The starting design was an antibody Fv modelled against a DUF705 domain-containing protein from Deinococcus. Its heavy chain (HC) lay against one target helix, while its light chain (LC) reached across a strand to a second helix. All structures and binding effects described here were predicted from computer models of the interface, and none was measured.

The target sequence was: MTPPPLAVYVDVDETLVRNAGRARIPIPAAIQHVRELAAQGAELYCWSSGGAAYARDSAREVGLEDVFTAFLPKPQVMLDDQPVGTW

The starting Fv sequence was: VH: EVQLQQSGPELVKPGASVKVSCKASGYTFTDYSMYWVKQSHGKSLEWIGYIYPGSGVASYNQKFKGKATLTVDKSSSTAFMHLNSLTSEDSAVYYCARLGEEDSLYFKYWGQGTSVTVSS VL: DIVLTQSPASLAVSLGQRATISCKASQSSVISSDLLINWYQQKPGQPPKLLIYAADELASAIPARFSGSGSGTDFTLNIHPVQEEDAATYYCQQMTVMPATFGGGTKLEIK

A model of the two together, with the target as the first chain:
Amino acid sequence: MTPPPLAVYVDVDETLVRNAGRARIPIPAAIQHVRELAAQGAELYCWSSGGAAYARDSAREVGLEDVFTAFLPKPQVMLDDQPVGTW
Amino acid sequence: EVQLQQSGPELVKPGASVKVSCKASGYTFTDYSMYWVKQSHGKSLEWIGYIYPGSGVASYNQKFKGKATLTVDKSSSTAFMHLNSLTSEDSAVYYCARLGEEDSLYFKYWGQGTSVTVSS
Amino acid sequence: DIVLTQSPASLAVSLGQRATISCKASQSSVISSDLLINWYQQKPGQPPKLLIYAADELASAIPARFSGSGSGTDFTLNIHPVQEEDAATYYCQQMTVMPATFGGGTKLEIK
């Protein structure tokens, strides 16, 4: 059996962009790192407490929309057979 | 001192290809992406794409996908831009450029430019 | 794509006076972020040279007679007092929202 690809969840704020008042400042090193993960075959998801639409719009603006499999809100509740901290 | 030294002028015929080089010195080549910019005569500048030398992974302006291919040779600290199927609209000065330090979002260092002229 | 419209396309300014160059973006960020407008100077036969970044930050080794201002979609480069070596073409540029784009340029001549 082939192991699943590395699953990576990428946050927007303070990860892809840094917020400074009304300005959003893309972080080139973080954006490049996400592209590197994509090139290595990682399965990428973008998520935010601001919701899925905010995650998608942010990824589009920094030129990463095409590398993400999906855009998600950050969960407020998780149902899992294991505690979140063990992940 | 950071320097970007580009290859010399090219005069080519329509339908041909050209490969422009940009040799970097004065910094660790694999630490910074190399950007490419086109300036057509009498027109503004257009961003073509960038390539990260550490991995060889490139990103392109959609307008230039299929026209430009970006590569690097880490051993010579040189970035390359290959332009295919040339037409008169590809006649321009082409620049390589690097961002400033610390995730800056501006072109701080520029090559001297490479003139590409496509004529019959 | 974000279109940057510069005005005027050219201007002639007397030595020692003020030159004012405008750059207007077709839109701000979709999420209402401010654009980080950069300004470059280009003389014939030379590559562009960074003057101002992030709308109003002076680049290293650039004289204080260059200044930038603006927010939202309207940005300005000011040169005061204008000197002979300032004859050049000036471009605004943004790369906050991909693809990176440049203004059409403003040619400054000294009377």

Numbering is sequential along each chain. Binder residues carry HC or LC, and unlabelled residues belong to the target. HC CDR-H2 faced Gln32, Arg35 and Glu36, and CDR-H3 covered Pro26, Pro28 and Ala29. LC CDR-L1 and CDR-L3 converged on Glu61 in the second helix.

The first round combined HC Y50H and LC I31V. HC Tyr50 had hydrogen-bonded to Arg35, while LC Ile31, in CDR-L1, had rested against Ser58 and Glu61 and bonded to the latter through its backbone. Predicted affinity fell, and the starting design was retained. The variant could not be placed reliably. Both replacements were smaller and may have fallen short of their partners, but their effects could not be separated.

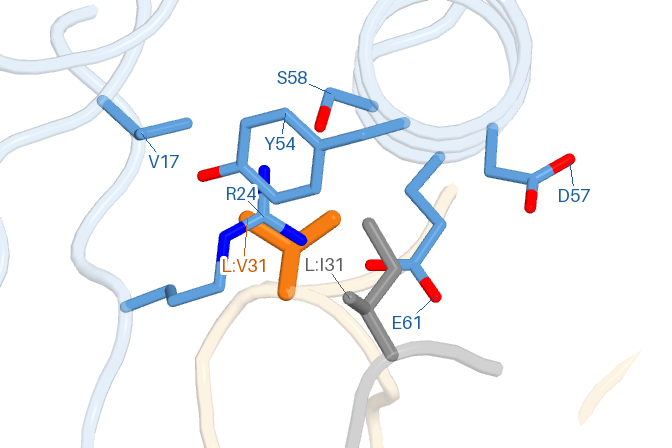
LC I31V is shown near Ser58 and Glu61, with the variant laid onto the earlier pose, the old side chain gray, the new one orange and target residues blue. Throughout, dashed lines are the polar contacts of just the one model drawn; the text follows the consensus of the predictions, so the two can differ.

The second round made LC I31F alone, replacing the same isoleucine beside Ser58 and Glu61. Predicted binding was stronger, and this became the best design so far. The backbone bond to Glu61 disappeared, but the ring touched Arg24, Tyr54 and Asp57 as well as Ser58 and Glu61. A broad aromatic side chain probably bridged strand and helix better than isoleucine could.

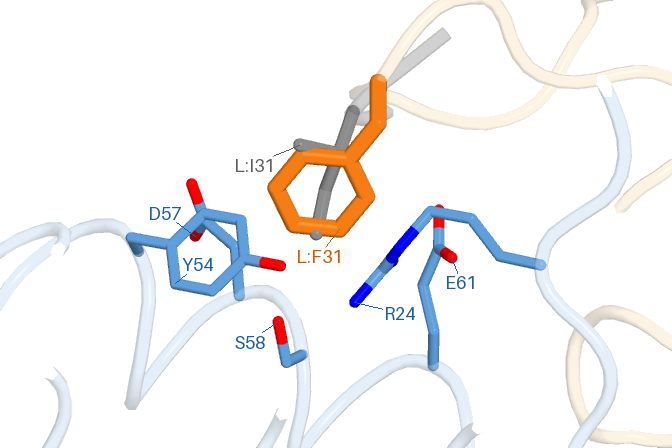
LC I31F is shown with Arg24, Tyr54, Asp57, Ser58 and Glu61.

The third round paired HC D103M with LC M95Q. HC Asp103, in CDR-H3, had contacted Pro28 and hydrogen-bonded to the Ala29 backbone, whereas LC Met95 only grazed Pro26. Predicted affinity fell sharply, and both changes were dropped. No dependable pose emerged. Methionine cannot reproduce a carboxylate's hydrogen bonding near the start of a helix, a plausible cause, though the LC change may have contributed.

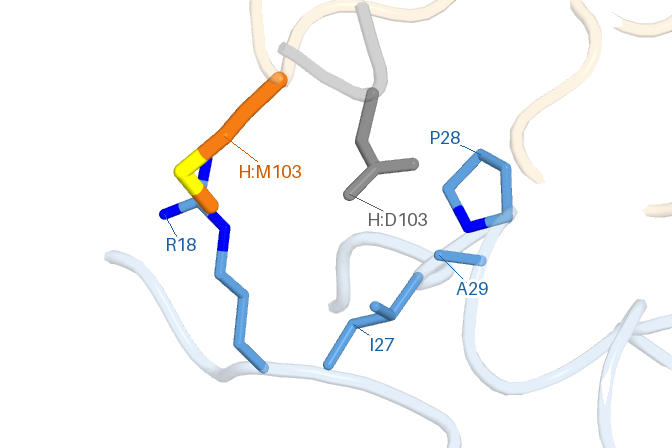
HC D103M is shown near Ile27, Pro28 and Ala29, with the variant laid onto the earlier pose.

In the fourth round, HC V57T altered a CDR-H2 residue lying against Arg35, and HC L105I a CDR-H3 residue covering Pro26 and Pro28. Predicted affinity was essentially unchanged, so neither was adopted. Both replacements kept those contacts, as might be expected from side chains of similar size, and a new bond from HC Ser33 to Gln32 brought no evident net gain.

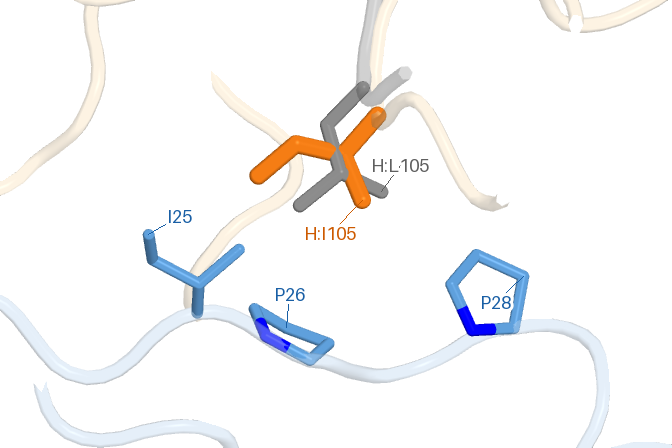
HC L105I is shown with Ile25, Pro26 and Pro28.

The fifth round tested LC V30N, where the valine backbone had hydrogen-bonded to Glu61. The change was predicted to weaken binding and was discarded. The pose was uncertain, leaving the cause unclear. Asparagine can make the same backbone bond, but its different conformational preferences may have disturbed CDR-L1.

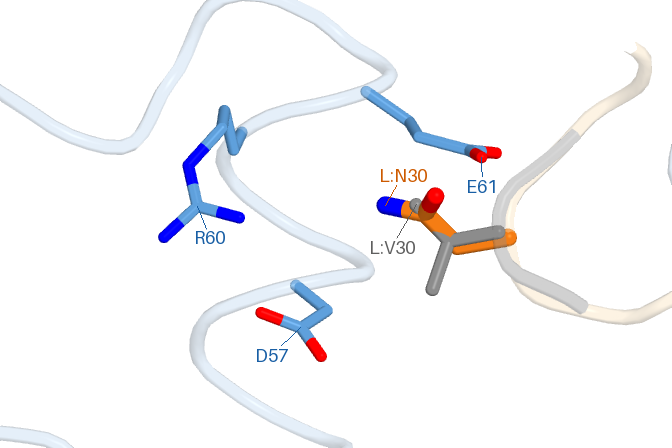
LC V30N is shown with Asp57, Arg60 and Glu61.

The sixth round introduced LC T96L in CDR-L3, where threonine had made only marginal contact with Arg24, Pro26 and Glu61. Predicted affinity was lower, and threonine stayed. Leucine did reach Pro26, but LC Phe31 lost Tyr54 and Asp57 while gaining Val17. The branched, nonpolar side chain may have won its contact at the expense of the neighbouring loop's fit.

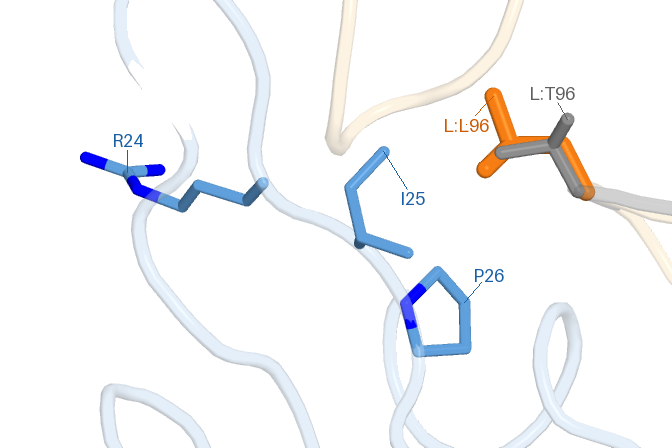
LC T96L is shown with Arg24, Ile25 and Pro26.

The seventh round returned to that lightly engaged threonine with LC T96Q and added LC S33Q, replacing a CDR-L1 serine beside Ala23 and Arg24. The pair was predicted to stabilize the complex and was carried forward. LC Gln96 touched Pro26 and hydrogen-bonded to the Arg24 backbone, which leucine's side chain could not do. LC Gln33 lay against Arg22 and formed a backbone-to-backbone bond with it. Satisfying exposed backbone groups along this stretch probably helped, although neither change could be credited alone.

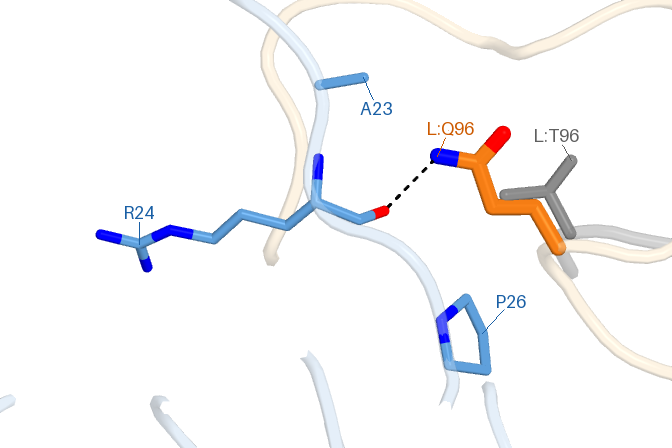
LC T96Q is shown with Ala23, Arg24 and Pro26.

The eighth round combined HC D103E, at the aspartate engaging Pro28 and Ala29, with LC Q33G, at the glutamine engaging Arg22. Predicted binding was much weaker, and both were rejected. There was no trustworthy pose to inspect. Glutamate preserved the charge but may have been too long for the backbone bond, while glycine removed a side chain and may have loosened CDR-L1.

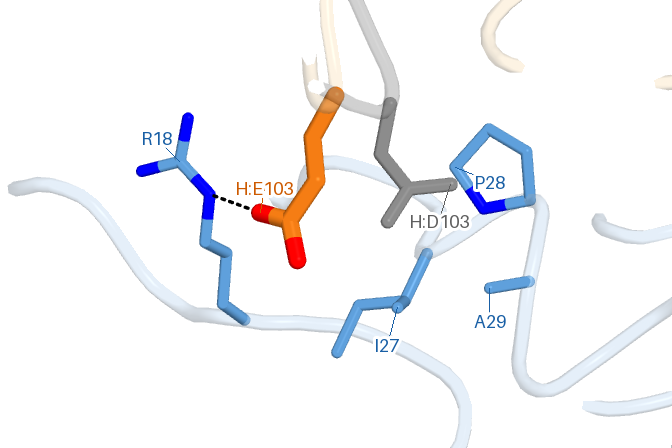
HC D103E is shown with Ile27, Pro28 and Ala29.

The ninth round restored the starting residues through LC F31I and LC Q33S. The phenylalanine had by then touched Val17, Arg24, Pro26, Tyr54, Ser58, Glu61 and Val62, and the glutamine still held Arg22. Predicted affinity fell, so the best design so far stood. Isoleucine retained Val17, Tyr54 and Ser58 and gained a backbone bond to Arg24, but no longer lay against Pro26, Glu61 or Val62. Serine scarcely reached Arg22. Together the smaller residues apparently covered too little surface.

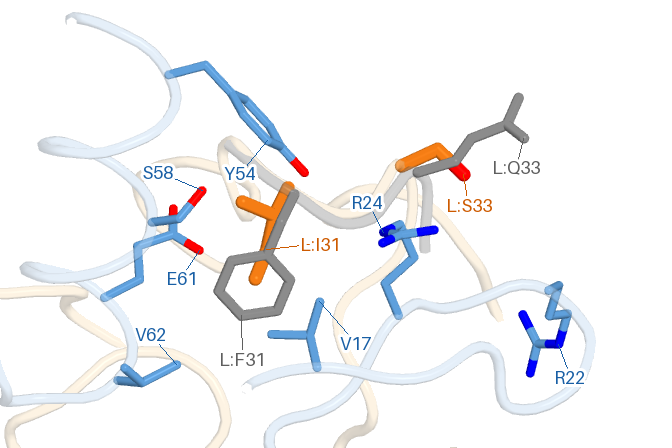
LC F31I and LC Q33S are shown with Val17, Arg22, Arg24, Tyr54, Ser58, Glu61 and Val62.

The tenth round made LC F31N, again replacing the ring between strand and helix. This was predicted to destabilize the complex severely and was not kept. Asparagine merely brushed Tyr54, and neighbouring LC Ser32 lost its hold on Arg24. As with the isoleucine comparison, the result suggested that a large hydrophobic side chain both filled this site and supported the surrounding loop.

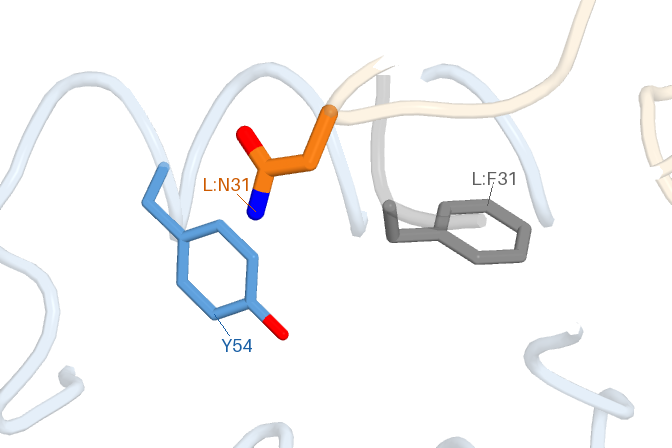
LC F31N is shown with Tyr54, the old binder being laid onto the new pose.

The eleventh round tried HC S59Y in CDR-H2, where serine had touched and hydrogen-bonded to Arg35. Predicted affinity rose, and tyrosine was adopted. It gave up the hydrogen bond but lay against Arg35 and extended to Gly63. Aromatic rings associate well with arginine, and the broader contact probably outweighed an exposed polar bond.

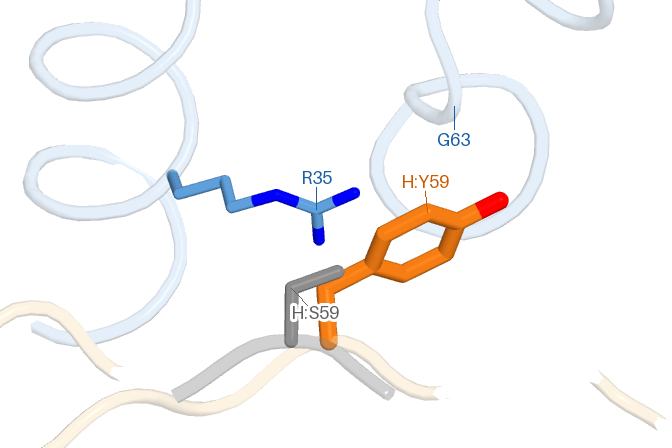
HC S59Y is shown with Arg35 and Gly63.

The twelfth round joined HC Y52V, at a CDR-H2 tyrosine touching Gln32, to HC L105V, at the leucine over Ile25, Pro26 and Pro28. The pair was predicted to strengthen binding and entered the best design so far. HC Val52 contacted Gln32 and Glu36, and HC Val105 kept Ile25 and Pro28. HC Tyr35 gained a hydrogen bond to Gln32, and HC Tyr50 exchanged its bond to Arg35 for contact with Gln32. Reduced bulk at one or both positions may have let the helix settle more closely.

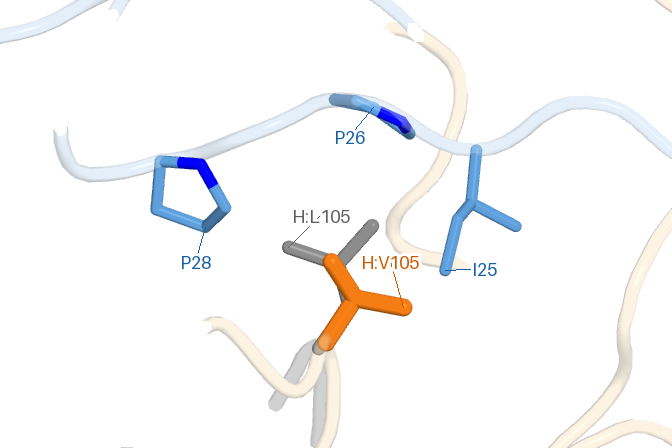
HC L105V is shown with Ile25, Pro26 and Pro28.

The thirteenth round combined HC S55D, at a CDR-H2 serine hydrogen-bonded to Glu36, with HC V105L, at the valine against Ile25 and Pro28. Predicted affinity was far lower, and neither change survived. The variant had no reliable placement. Because leucine had been accommodated in earlier designs, repulsion between the new aspartate and Glu36 seemed the likelier cause, though it was not tested alone.

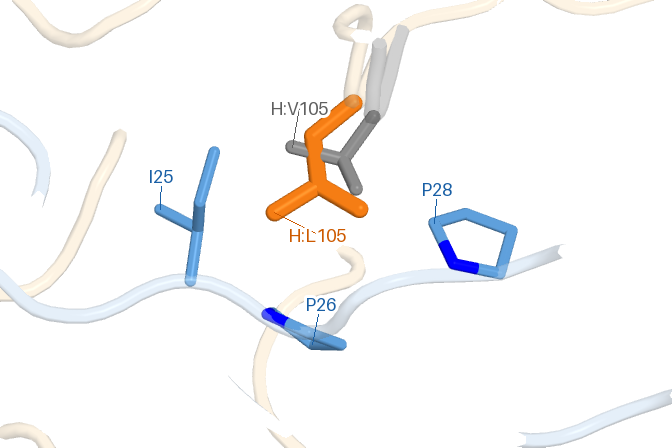
HC V105L is shown near Ile25, Pro26 and Pro28, with the variant laid onto the earlier pose.

The fourteenth round made LC S29A, removing a CDR-L1 hydroxyl that had hydrogen-bonded to Glu61. Predicted binding was weaker, so serine remained. Alanine hardly met Glu61, and the contacts of LC Val30 and LC Phe31 shifted. The hydroxyl probably both satisfied the carboxylate and helped position the loop.

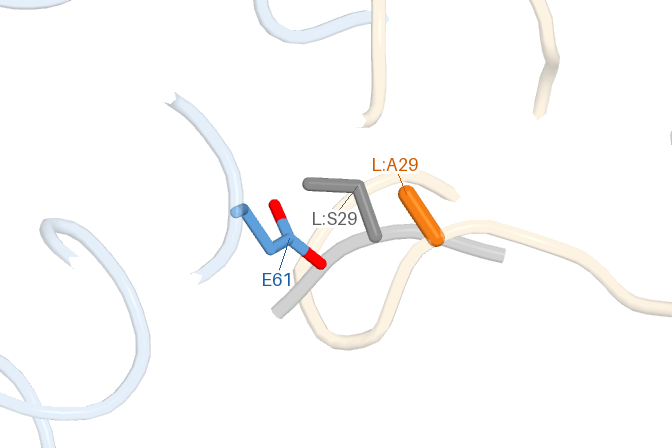
LC S29A is shown with Glu61.

The fifteenth round paired HC S33A with LC M98D. HC Ser33, in CDR-H1, had hydrogen-bonded to Gln32, while LC Met98, in CDR-L3, had touched Val62 and Gly63 and shared a backbone-to-backbone bond with Glu61. Predicted affinity was higher, and both were kept. Alanine lost the bond to Gln32, and aspartate preserved the methionine's contacts. Elsewhere, HC Tyr50 regained its bond to Arg35 and HC Val105 reached Pro26, while HC Tyr59 lost Gly63. These mixed shifts did not clearly explain the gain.

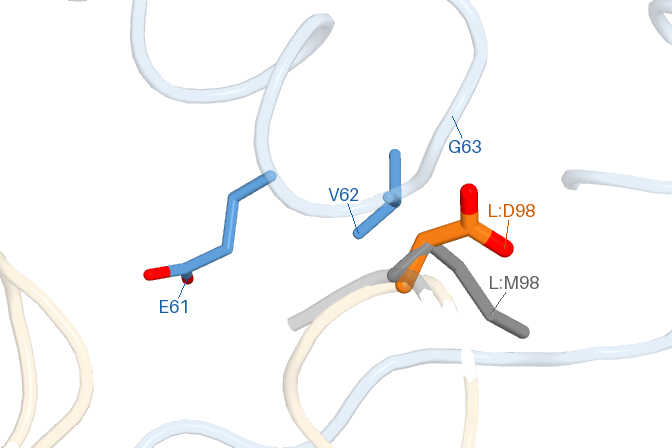
LC M98D is shown with Glu61, Val62 and Gly63.

The sixteenth round tested HC Y59K, at the tyrosine against Arg35, with HC L99A, at a CDR-H3 leucine against Pro28. Predicted affinity fell steeply, and both were set aside. The pose could not be established. Lysine may have repelled Arg35, alanine may have left a gap beside Pro28, or both.

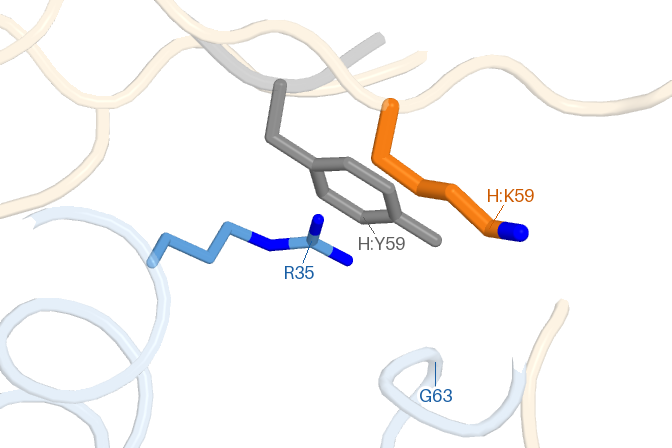
HC Y59K is shown with Arg35 and Gly63.

The best design overall came from the fifteenth round and carried HC S33A, Y52V, S59Y and L105V with LC I31F, S33Q, T96Q and M98D. Its predicted binding was far stronger than that of the starting design, and its interface was modelled with confidence.

Its sequence was: VH: EVQLQQSGPELVKPGASVKVSCKASGYTFTDYAMYWVKQSHGKSLEWIGYIVPGSGVAYYNQKFKGKATLTVDKSSSTAFMHLNSLTSEDSAVYYCARLGEEDSVYFKYWGQGTSVTVSS VL: DIVLTQSPASLAVSLGQRATISCKASQSSVFSQDLLINWYQQKPGQPPKLLIYAADELASAIPARFSGSGSGTDFTLNIHPVQEEDAATYYCQQMQVDPATFGGGTKLEIK

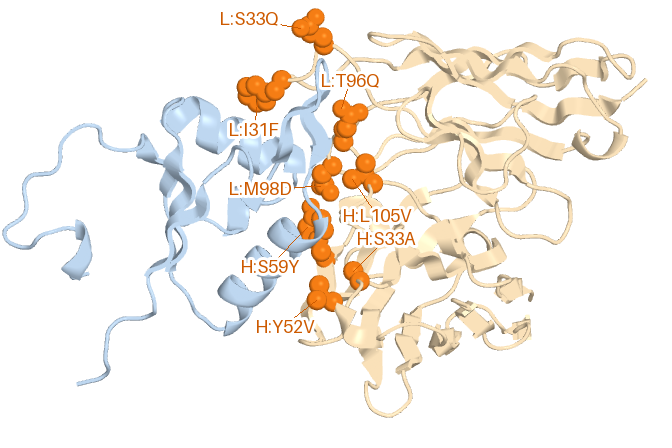
The whole final complex is shown with the target pale blue, the binder pale orange and side chains differing from the start as orange spheres.

The predictions favored a binder that held both helices and the strand. The clearest evidence, from single changes, supported an aromatic ring at LC 31 between Arg24 and Tyr54, a tyrosine at HC 59 against Arg35, a hydroxyl at LC 29 for Glu61, and valine over asparagine at LC 30. Paired changes supported glutamines at LC 33 and LC 96 along the backbone of Arg22 and Arg24, compact valines at HC 52 and HC 105, and retention of HC Asp103 by Ala29, HC Ser55 by Glu36 and HC Leu99 by Pro28. In the final model, LC Asp34 also formed a salt bridge with Arg22, and HC Tyr35 and HC Tyr50 hydrogen-bonded to Gln32 and Arg35, respectively. The predictions disfavored a small polar residue at LC 31 and leucine at LC 96 and, less certainly, longer replacements for HC Asp103, an acid at HC 55 facing Glu36 and a base at HC 59 facing Arg35.